# Reading a nanobody's interface with a KTSC domain

The target, a KTSC domain-containing protein, has this sequence: MDRIRIKSNDLKSVGYDESMQTLEIEFHHGGVYQYFGVPKKIYDGLMKSVLSHGQYHTRYIKNRYRHEKSL

The starting binder is a nanobody of 122 residues: QVQLVETGGGLVQAGGSLRLSCAASGNISSFFEVGWYRQAPGKQRELVAAIIYLDRLLYADSVQGRFTISRDNAKNAVYLQMNSLTPEDTAVYFCNALDIPDDSDRRAKNYWGQGTQVTVSS

Folding the sequences together gives this model.
Amino acid sequence: MDRIRIKSNDLKSVGYDESMQTLEIEFHHGGVYQYFGVPKKIYDGLMKSVLSHGQYHTRYIKNRYRHEKSL
Amino acid sequence: QVQLVETGGGLVQAGGSLRLSCAASGNISSFFEVGWYRQAPGKQRELVAAIIYLDRLLYADSVQGRFTISRDNAKNAVYLQMNSLTPEDTAVYFCNALDIPDDSDRRAKNYWGQGTQVTVSS
């Protein structure tokens, strides 16, 4: 999945596939994770929110969507 | 522009209950999140309760089981029912709304009310 580099302390890059509803996050500390069943609005919020990317991930993504480590 | 106005604060004895109301000038069903924060003297503002996108509810651990957030879309209002109050619940309570626009040229916006004082005496 293609990812966009972002300016964040915790997250290195983020990608989203709307047709598969799959969010992919690369972390600075290592690891790439895929989150499944993620609505586009959740992805848009990650990219637009006033919260830091790490805070947004913790509050709205980490414990809400099934995920797998892909690297 | 969205305005949020809190009501229902006041003085109550420990063990008592209060119901806070937040009237919004915008359509509250369209917000990504609506909820309540509080700030006690000398402390940071903290989340109390929120209704998040697709009606997910979130509560601070300290209020779980005692407080209930709800909304009434017809009245364009958000409520916080606070039961079994203790002096530790004393704070200014703020209504909050987070808007995440659909269009690509608008940024997310936080809206805050002016706050309502809740004081719980022993």

The site is mostly helical, taking in the target's Lys41, Ile42, Gly45, Lys48, Tyr56, Arg59, Tyr60, Asn63 and Arg64, with Pro39, Ser49 and Val50 in loops. It offers several positive charges among patches of nonpolar surface. The nanobody meets it mainly through three loops, CDR1, CDR2 and CDR3. Numbering runs sequentially along each chain rather than following an antibody scheme.

Every structure and outcome here is a computational prediction, not a measurement. Each round makes one swap in the template, the best binder so far, and is judged against it.

## CDR3 and the target's lysines

What does swapping alanine 108 to tyrosine, in CDR3, do to binding? It sharply weakens predicted binding. Ala108 only grazes the target's Lys48, Ser49 and Val50, and the tyrosine variant cannot be placed on the target with confidence. Those faint contacts do not explain so large a loss.

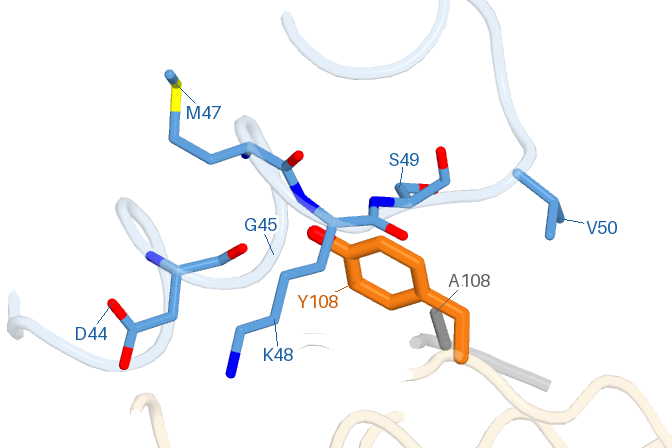
Alanine 108 to tyrosine, overlaid on the template's pose near target Lys48, Ser49 and Val50, with the old side chain gray, the new one orange and target residues blue. In every panel, a dashed line is a polar contact in that particular model; the description keeps to bonds found in a majority of the models.

With aspartate 102 changed to arginine, would the binder hold on more firmly? No, far less firmly, by prediction. Asp102 in CDR3 forms a salt bridge, a pairing of opposite charges, with the target's Lys41. Arginine reverses the charge, and no reliable pose emerges, probably because that attraction is gone.

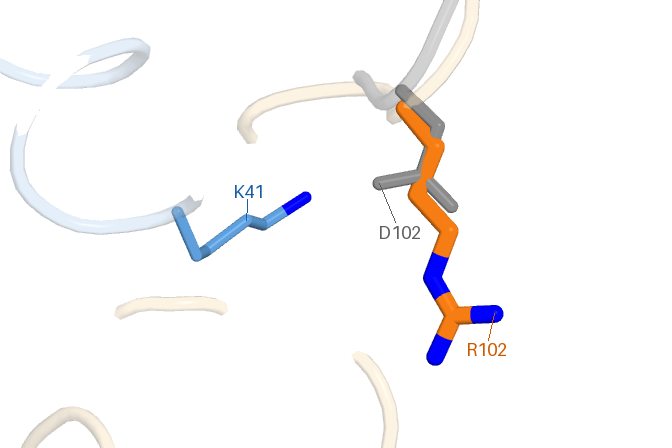
Aspartate 102 to arginine, overlaid on the template's pose beside target Lys41.

Would you expect alanine 108 to glycine to loosen the hold? Yes, the computed hold loosens. Alanine's light touch on the target's Lys48, Ser49 and Val50 gives way to an uncertain pose. Glycine removes the methyl group and frees the backbone, which may make CDR3 harder to keep in shape.

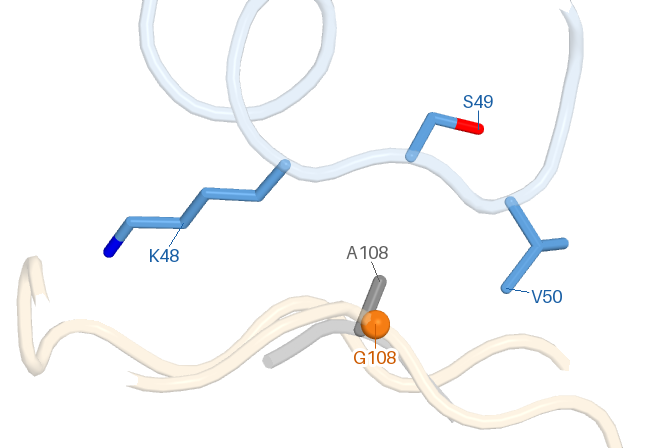
Alanine 108 to glycine, near target Lys48, Ser49 and Val50.

## CDR2 and CDR3 across the helical face

How does alanine 50 to tyrosine, in CDR2, affect binding? Predicted binding holds about steady. Ala50 has no lasting contact with the target, whereas tyrosine rests against the target's Val50 in a shifted pose. The binder's Phe32 leaves target Ile42 and Tyr60 for Gly45, and its Glu33 gives up a salt bridge with target Arg59 while gaining a hydrogen bond to Ser49. Gains and losses seem to cancel, and the starting design remains the template.

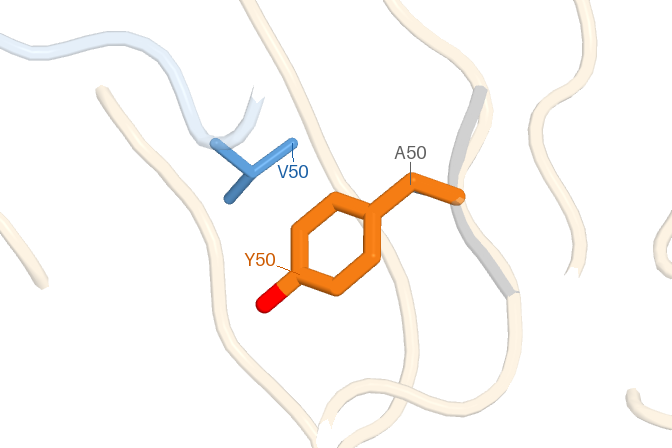
Alanine 50 to tyrosine beside target Val50, with the old binder overlaid on the new pose.

Would arginine 56 to tryptophan give a firmer grip? Yes, the modelled grip is firmer. Arg56 in CDR2 lies against the target's Arg64, putting two positive charges close together. Tryptophan keeps that contact and also reaches the target's Tyr60. The likely benefit is twofold: the repulsion disappears, and a broad aromatic ring suits both an arginine and a tyrosine as neighbours. Trp56 joins the template.

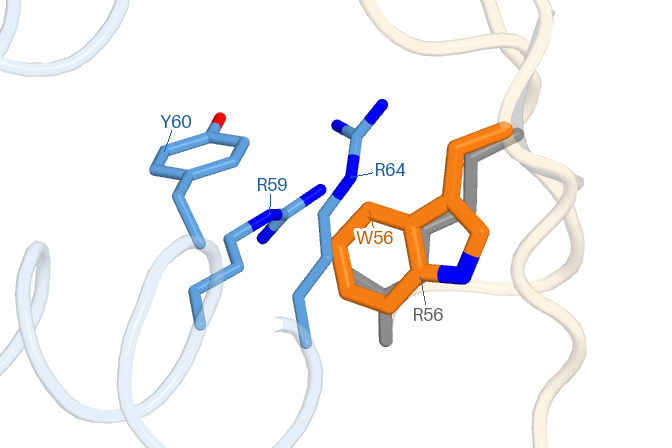
Arginine 56 to tryptophan, near target Arg59, Tyr60 and Arg64.

With Trp56 in place, would you expect alanine 108 to tyrosine to loosen the hold? Yes, the predicted hold is much looser. In this template Ala108 makes a backbone-to-backbone hydrogen bond with the target's Lys48 and sits against Ser49. Tyrosine trades both for contact with target Val50, though that exchange alone may not account for the drop.

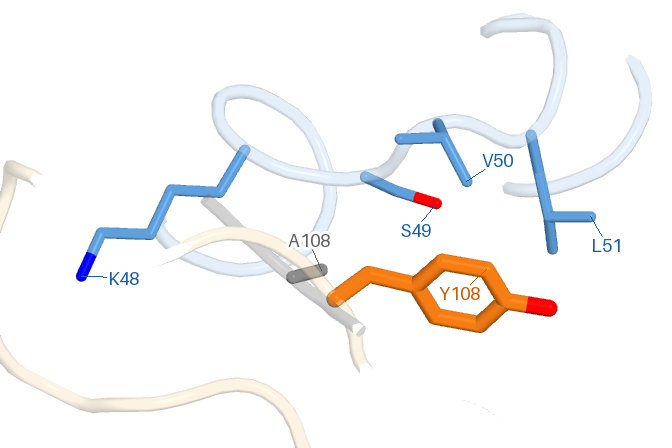
Alanine 108 to tyrosine, beside target Lys48, Ser49, Val50 and Leu51.

What happens to binding with aspartate 102 to leucine? It weakens greatly in the prediction. Asp102 has its salt bridge with the target's Lys41 and, here, a backbone hydrogen bond with Lys48. The leucine variant finds no dependable pose. Leucine is close to aspartate in shape but uncharged, which suggests that filling the space is not enough.

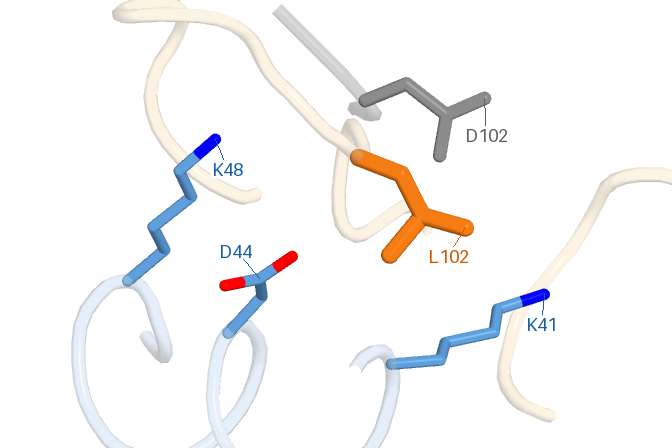
Aspartate 102 to leucine, near target Lys41, Asp44 and Lys48.

Would isoleucine 52 to leucine make the binder hold more firmly? No, it is predicted to hold less firmly. Ile52 in CDR2 leans on the target's Tyr60, and leucine touches Arg59 as well. The binder's Trp56 and Leu58 also gain contacts, but its Phe32, Glu33 and Tyr53 lose their packing against target Ile42, Tyr60 and Pro39, respectively. Moving the side chain's branch point seems to unsettle neighbours whose contacts matter more.

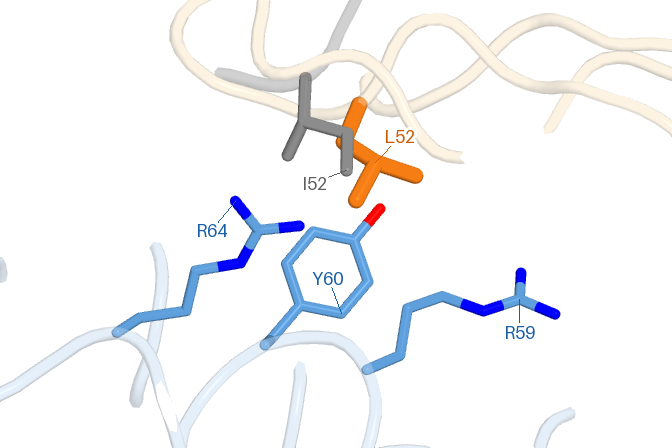
Isoleucine 52 to leucine, near target Arg59, Tyr60 and Arg64.

Should leucine 58 to glutamine loosen the hold? No, it tightens the computed hold. Leu58 in CDR2 merely brushes the target's Arg59, while glutamine hydrogen-bonds to both its backbone and its side chain. An amide can donate and accept hydrogen bonds, which plausibly makes it the better partner for this polar spot. Meanwhile, the binder's Ile100 shifts its packing from target Lys48 to Lys41. The template now carries Trp56 and Gln58.

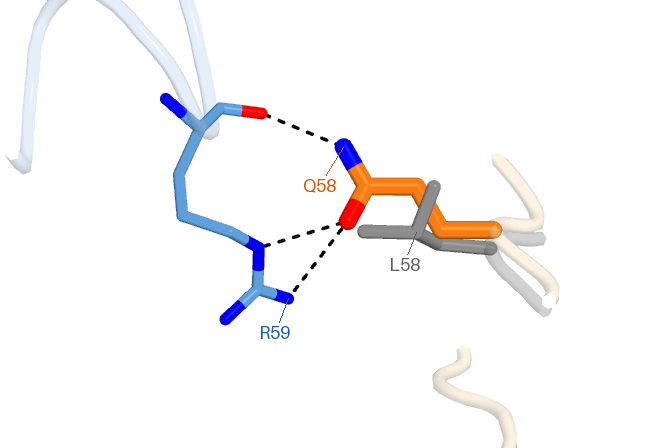
Leucine 58 to glutamine, beside target Arg59.

## CDR1 and CDR3 around the target's Lys41 and Val50

What does phenylalanine 32 to aspartate, in CDR1, do to binding? It severely weakens modelled binding. Phe32 nestles against the target's Lys41, Ile42 and Tyr60. Aspartate forms a salt bridge with Lys41, but the packing is gone and the binder adopts a different pose. Even on this positively charged site, a new charge pair appears to be a poor substitute for a well-seated ring.

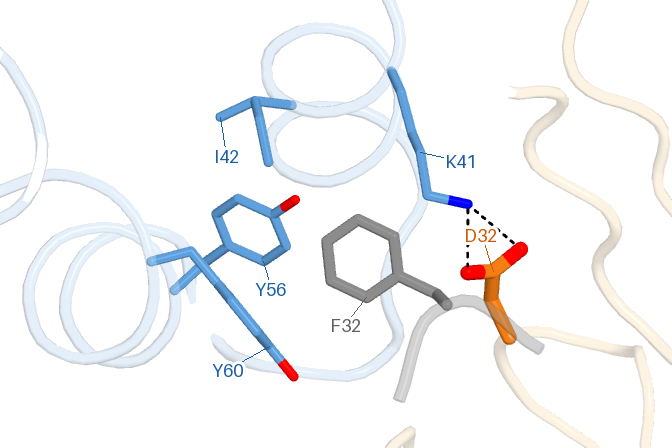
Phenylalanine 32 to aspartate, among target Lys41, Ile42, Tyr56 and Tyr60.

On the template with Trp56 and Gln58, would alanine 108 to tyrosine give a firmer hold? Yes, the predicted hold is firmer. Tyrosine again gives up the backbone hydrogen bond with the target's Lys48 and the contact with Ser49 to lie against Val50. The binder's Ile100 now reaches that valine too, perhaps forming a small hydrophobic cluster.

Yet this swap fared badly twice, and only Gln58 separates this template from the one in the previous attempt. The contacts do not fully explain the reversal, so the benefit is best read as dependent on context. Tyr108 enters the template.

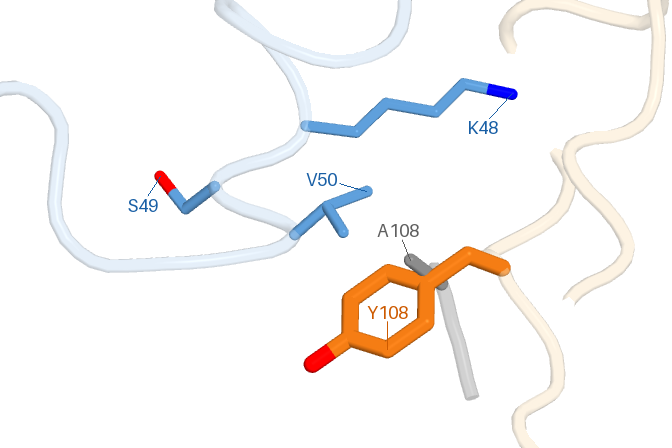
Alanine 108 to tyrosine, beside target Lys48, Ser49 and Val50.

Would you expect isoleucine 100 to proline to loosen the hold? Yes, drastically, according to the prediction. Ile100 in CDR3 makes a backbone hydrogen bond with the target's Lys41 and fits against Lys41, Gly45 and Val50. With proline, the pose becomes uncertain. Its ring probably cannot cover the same surface, and it also constrains the backbone.

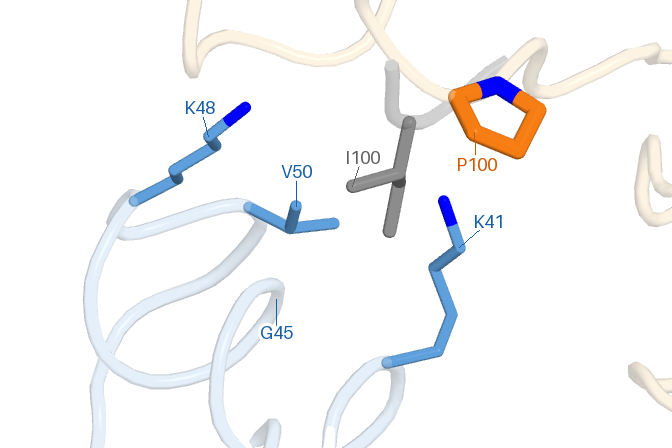
Isoleucine 100 to proline, overlaid on the template's pose near target Lys41, Gly45, Lys48 and Val50.

How does aspartate 102 to serine change binding? Computed binding falls steeply. Serine still hydrogen-bonds to the target's Lys41, but the salt bridge is lost. The binder's Ile100 also stops packing against Lys41, and its Arg106 loses a backbone hydrogen bond with target Lys48. With positive, nonpolar and neutral polar replacements all faring poorly, the negative charge looks like the feature that counts.

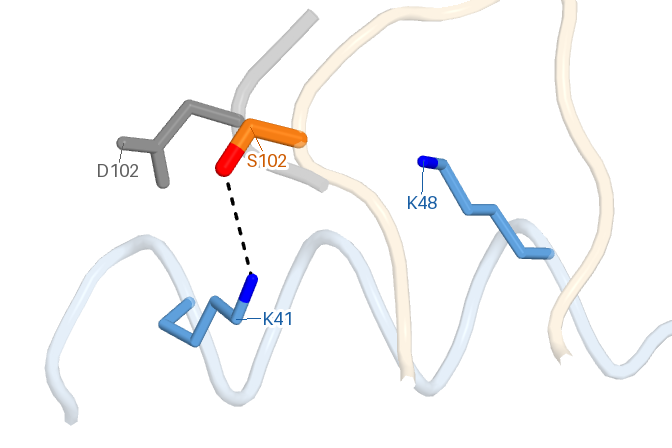
Aspartate 102 to serine, near target Lys41 and Lys48.

With isoleucine 100 changed to threonine, would the binder grip more firmly? No, its predicted grip is far weaker. Threonine branches as isoleucine does, but it is shorter and carries a hydroxyl. The fit against the target's Lys41, Gly45 and Val50 is replaced by no trustworthy pose. Taken with proline, this suggests that the position needs isoleucine's nonpolar reach.

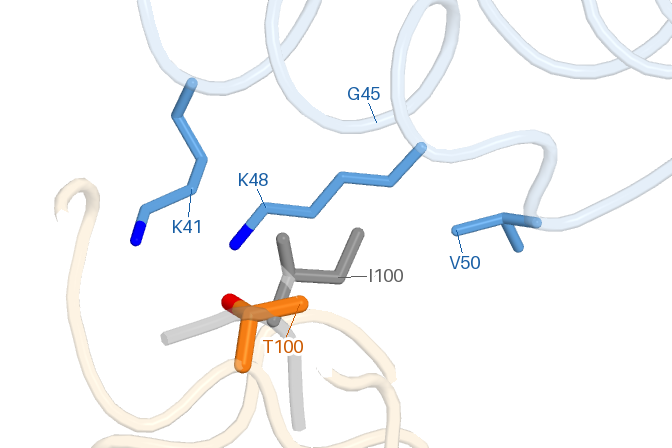
Isoleucine 100 to threonine, overlaid on the template's pose near target Lys41, Gly45, Lys48 and Val50.

## The three loops along the target's Pro39 to Lys48

Should tyrosine 53 to glycine loosen the hold? Yes, the modelled hold loosens greatly. Tyr53 in CDR2 covers the target's Pro39, Lys41 and Ile42 and makes a backbone hydrogen bond with Arg64. Glycine leaves no side chain to cover that patch, the likely reason the variant has no convincing pose.

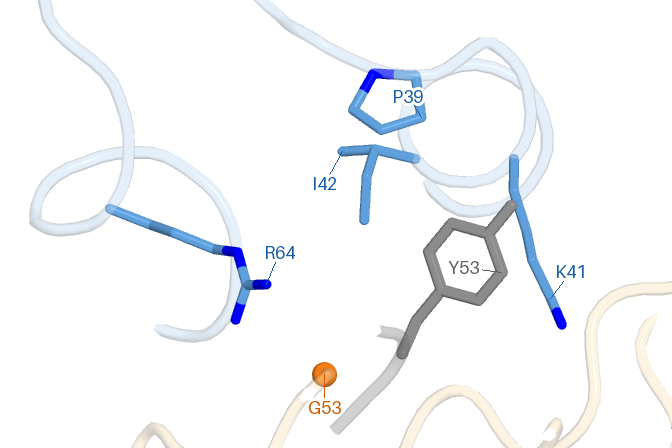
Tyrosine 53 to glycine, near target Pro39, Lys41, Ile42 and Arg64.

What does aspartate 103 to tyrosine, in CDR3, do to binding? It weakens predicted binding by a wide margin. Asp103 has a backbone hydrogen bond with the target's Lys48, which tyrosine hardly reaches. The binder's Pro101 loses its own backbone bond with Lys48, and its Ile100 stops packing against target Lys41 and Val50. The spread of these losses suggests that aspartate helps position the loop.

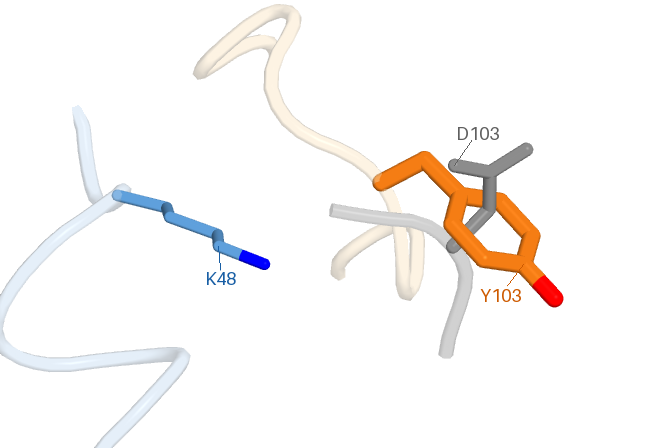
Aspartate 103 to tyrosine, beside target Lys48.

Would serine 104 to phenylalanine make the hold firmer? No, it is predicted to be about as firm as before. Either side chain at this CDR3 position only skims the target's Lys48, so the added ring apparently finds little to rest on. The template keeps Ser104.

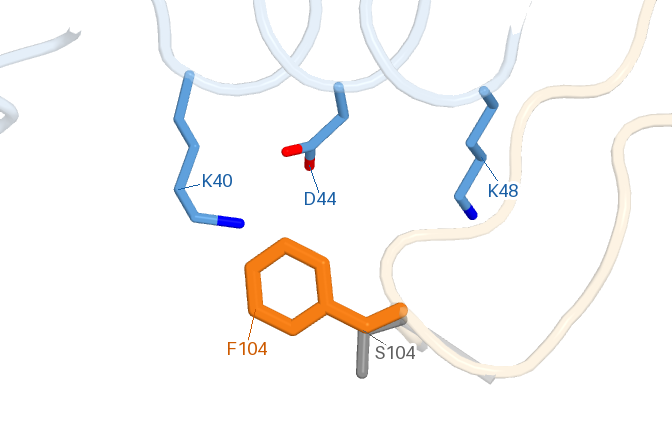
Serine 104 to phenylalanine, near target Lys40, Asp44 and Lys48.

Would you expect phenylalanine 32 to threonine to loosen the hold? Yes, the computed hold is far looser. The ring's contacts with the target's Lys41, Ile42 and Tyr60 are forfeited, and no pose can be assigned with confidence. Like aspartate, threonine is probably too small and polar to span this patch.

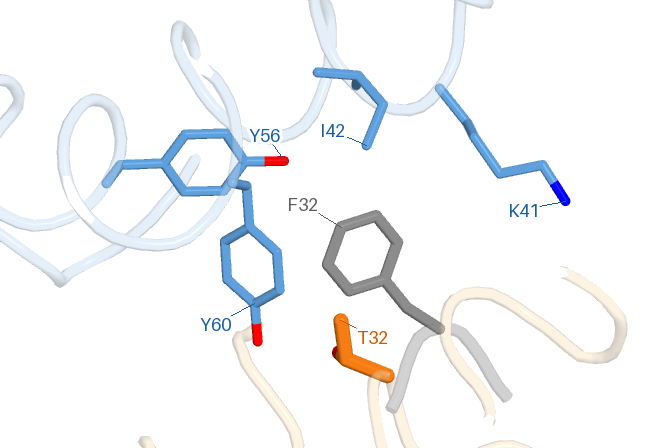
Phenylalanine 32 to threonine, among target Lys41, Ile42, Tyr56 and Tyr60.

## The whole interface

The best design carries three swaps: arginine 56 to tryptophan, leucine 58 to glutamine and alanine 108 to tyrosine. It is predicted to bind far better than the start, with a confidently modelled interface.

Its sequence is: QVQLVETGGGLVQAGGSLRLSCAASGNISSFFEVGWYRQAPGKQRELVAAIIYLDWLQYADSVQGRFTISRDNAKNAVYLQMNSLTPEDTAVYFCNALDIPDDSDRRYKNYWGQGTQVTVSS

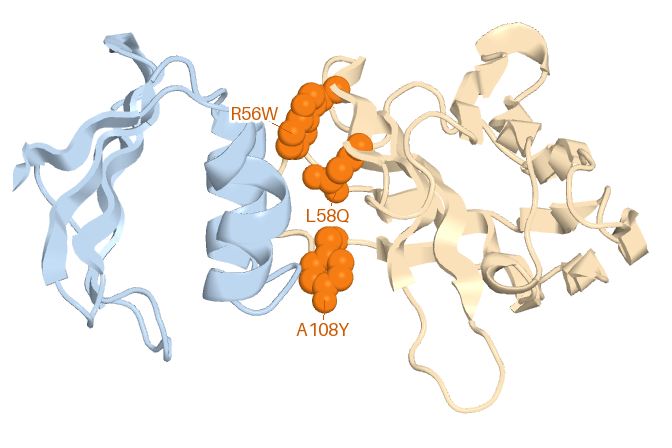
The final complex, with the target pale blue, the binder pale orange and the side chains that differ from the start as orange spheres.

What, then, does this target want from a binder? The predictions favor large nonpolar or aromatic side chains over its helical face: the binder's Phe32 and Tyr53 around target Lys41 and Ile42, Ile52 on target Tyr60, and Ile100 across target Lys41, Gly45 and Val50. They favor an aromatic ring over a positive charge at binder position 56, beside target Tyr60 and Arg64. Tyrosine at binder position 108, against target Val50, helps only in the template that already has both Trp56 and Gln58.

Among polar contacts, they favor a negative charge at binder position 102 for target Lys41, aspartate at 103 in the loop that bonds to target Lys48, and a hydrogen-bonding amide at 58 for target Arg59. The binder's Glu33 and Tyr37 also engage that arginine, though neither is tested by a swap.

They argue against shrinking the packing residues, removing either CDR3 aspartate, or placing positive charge beside the target's Lys41 and Arg64. Extra bulk at binder positions 50 and 104 brings no predicted gain, and a new contact seems worth little when it displaces established ones.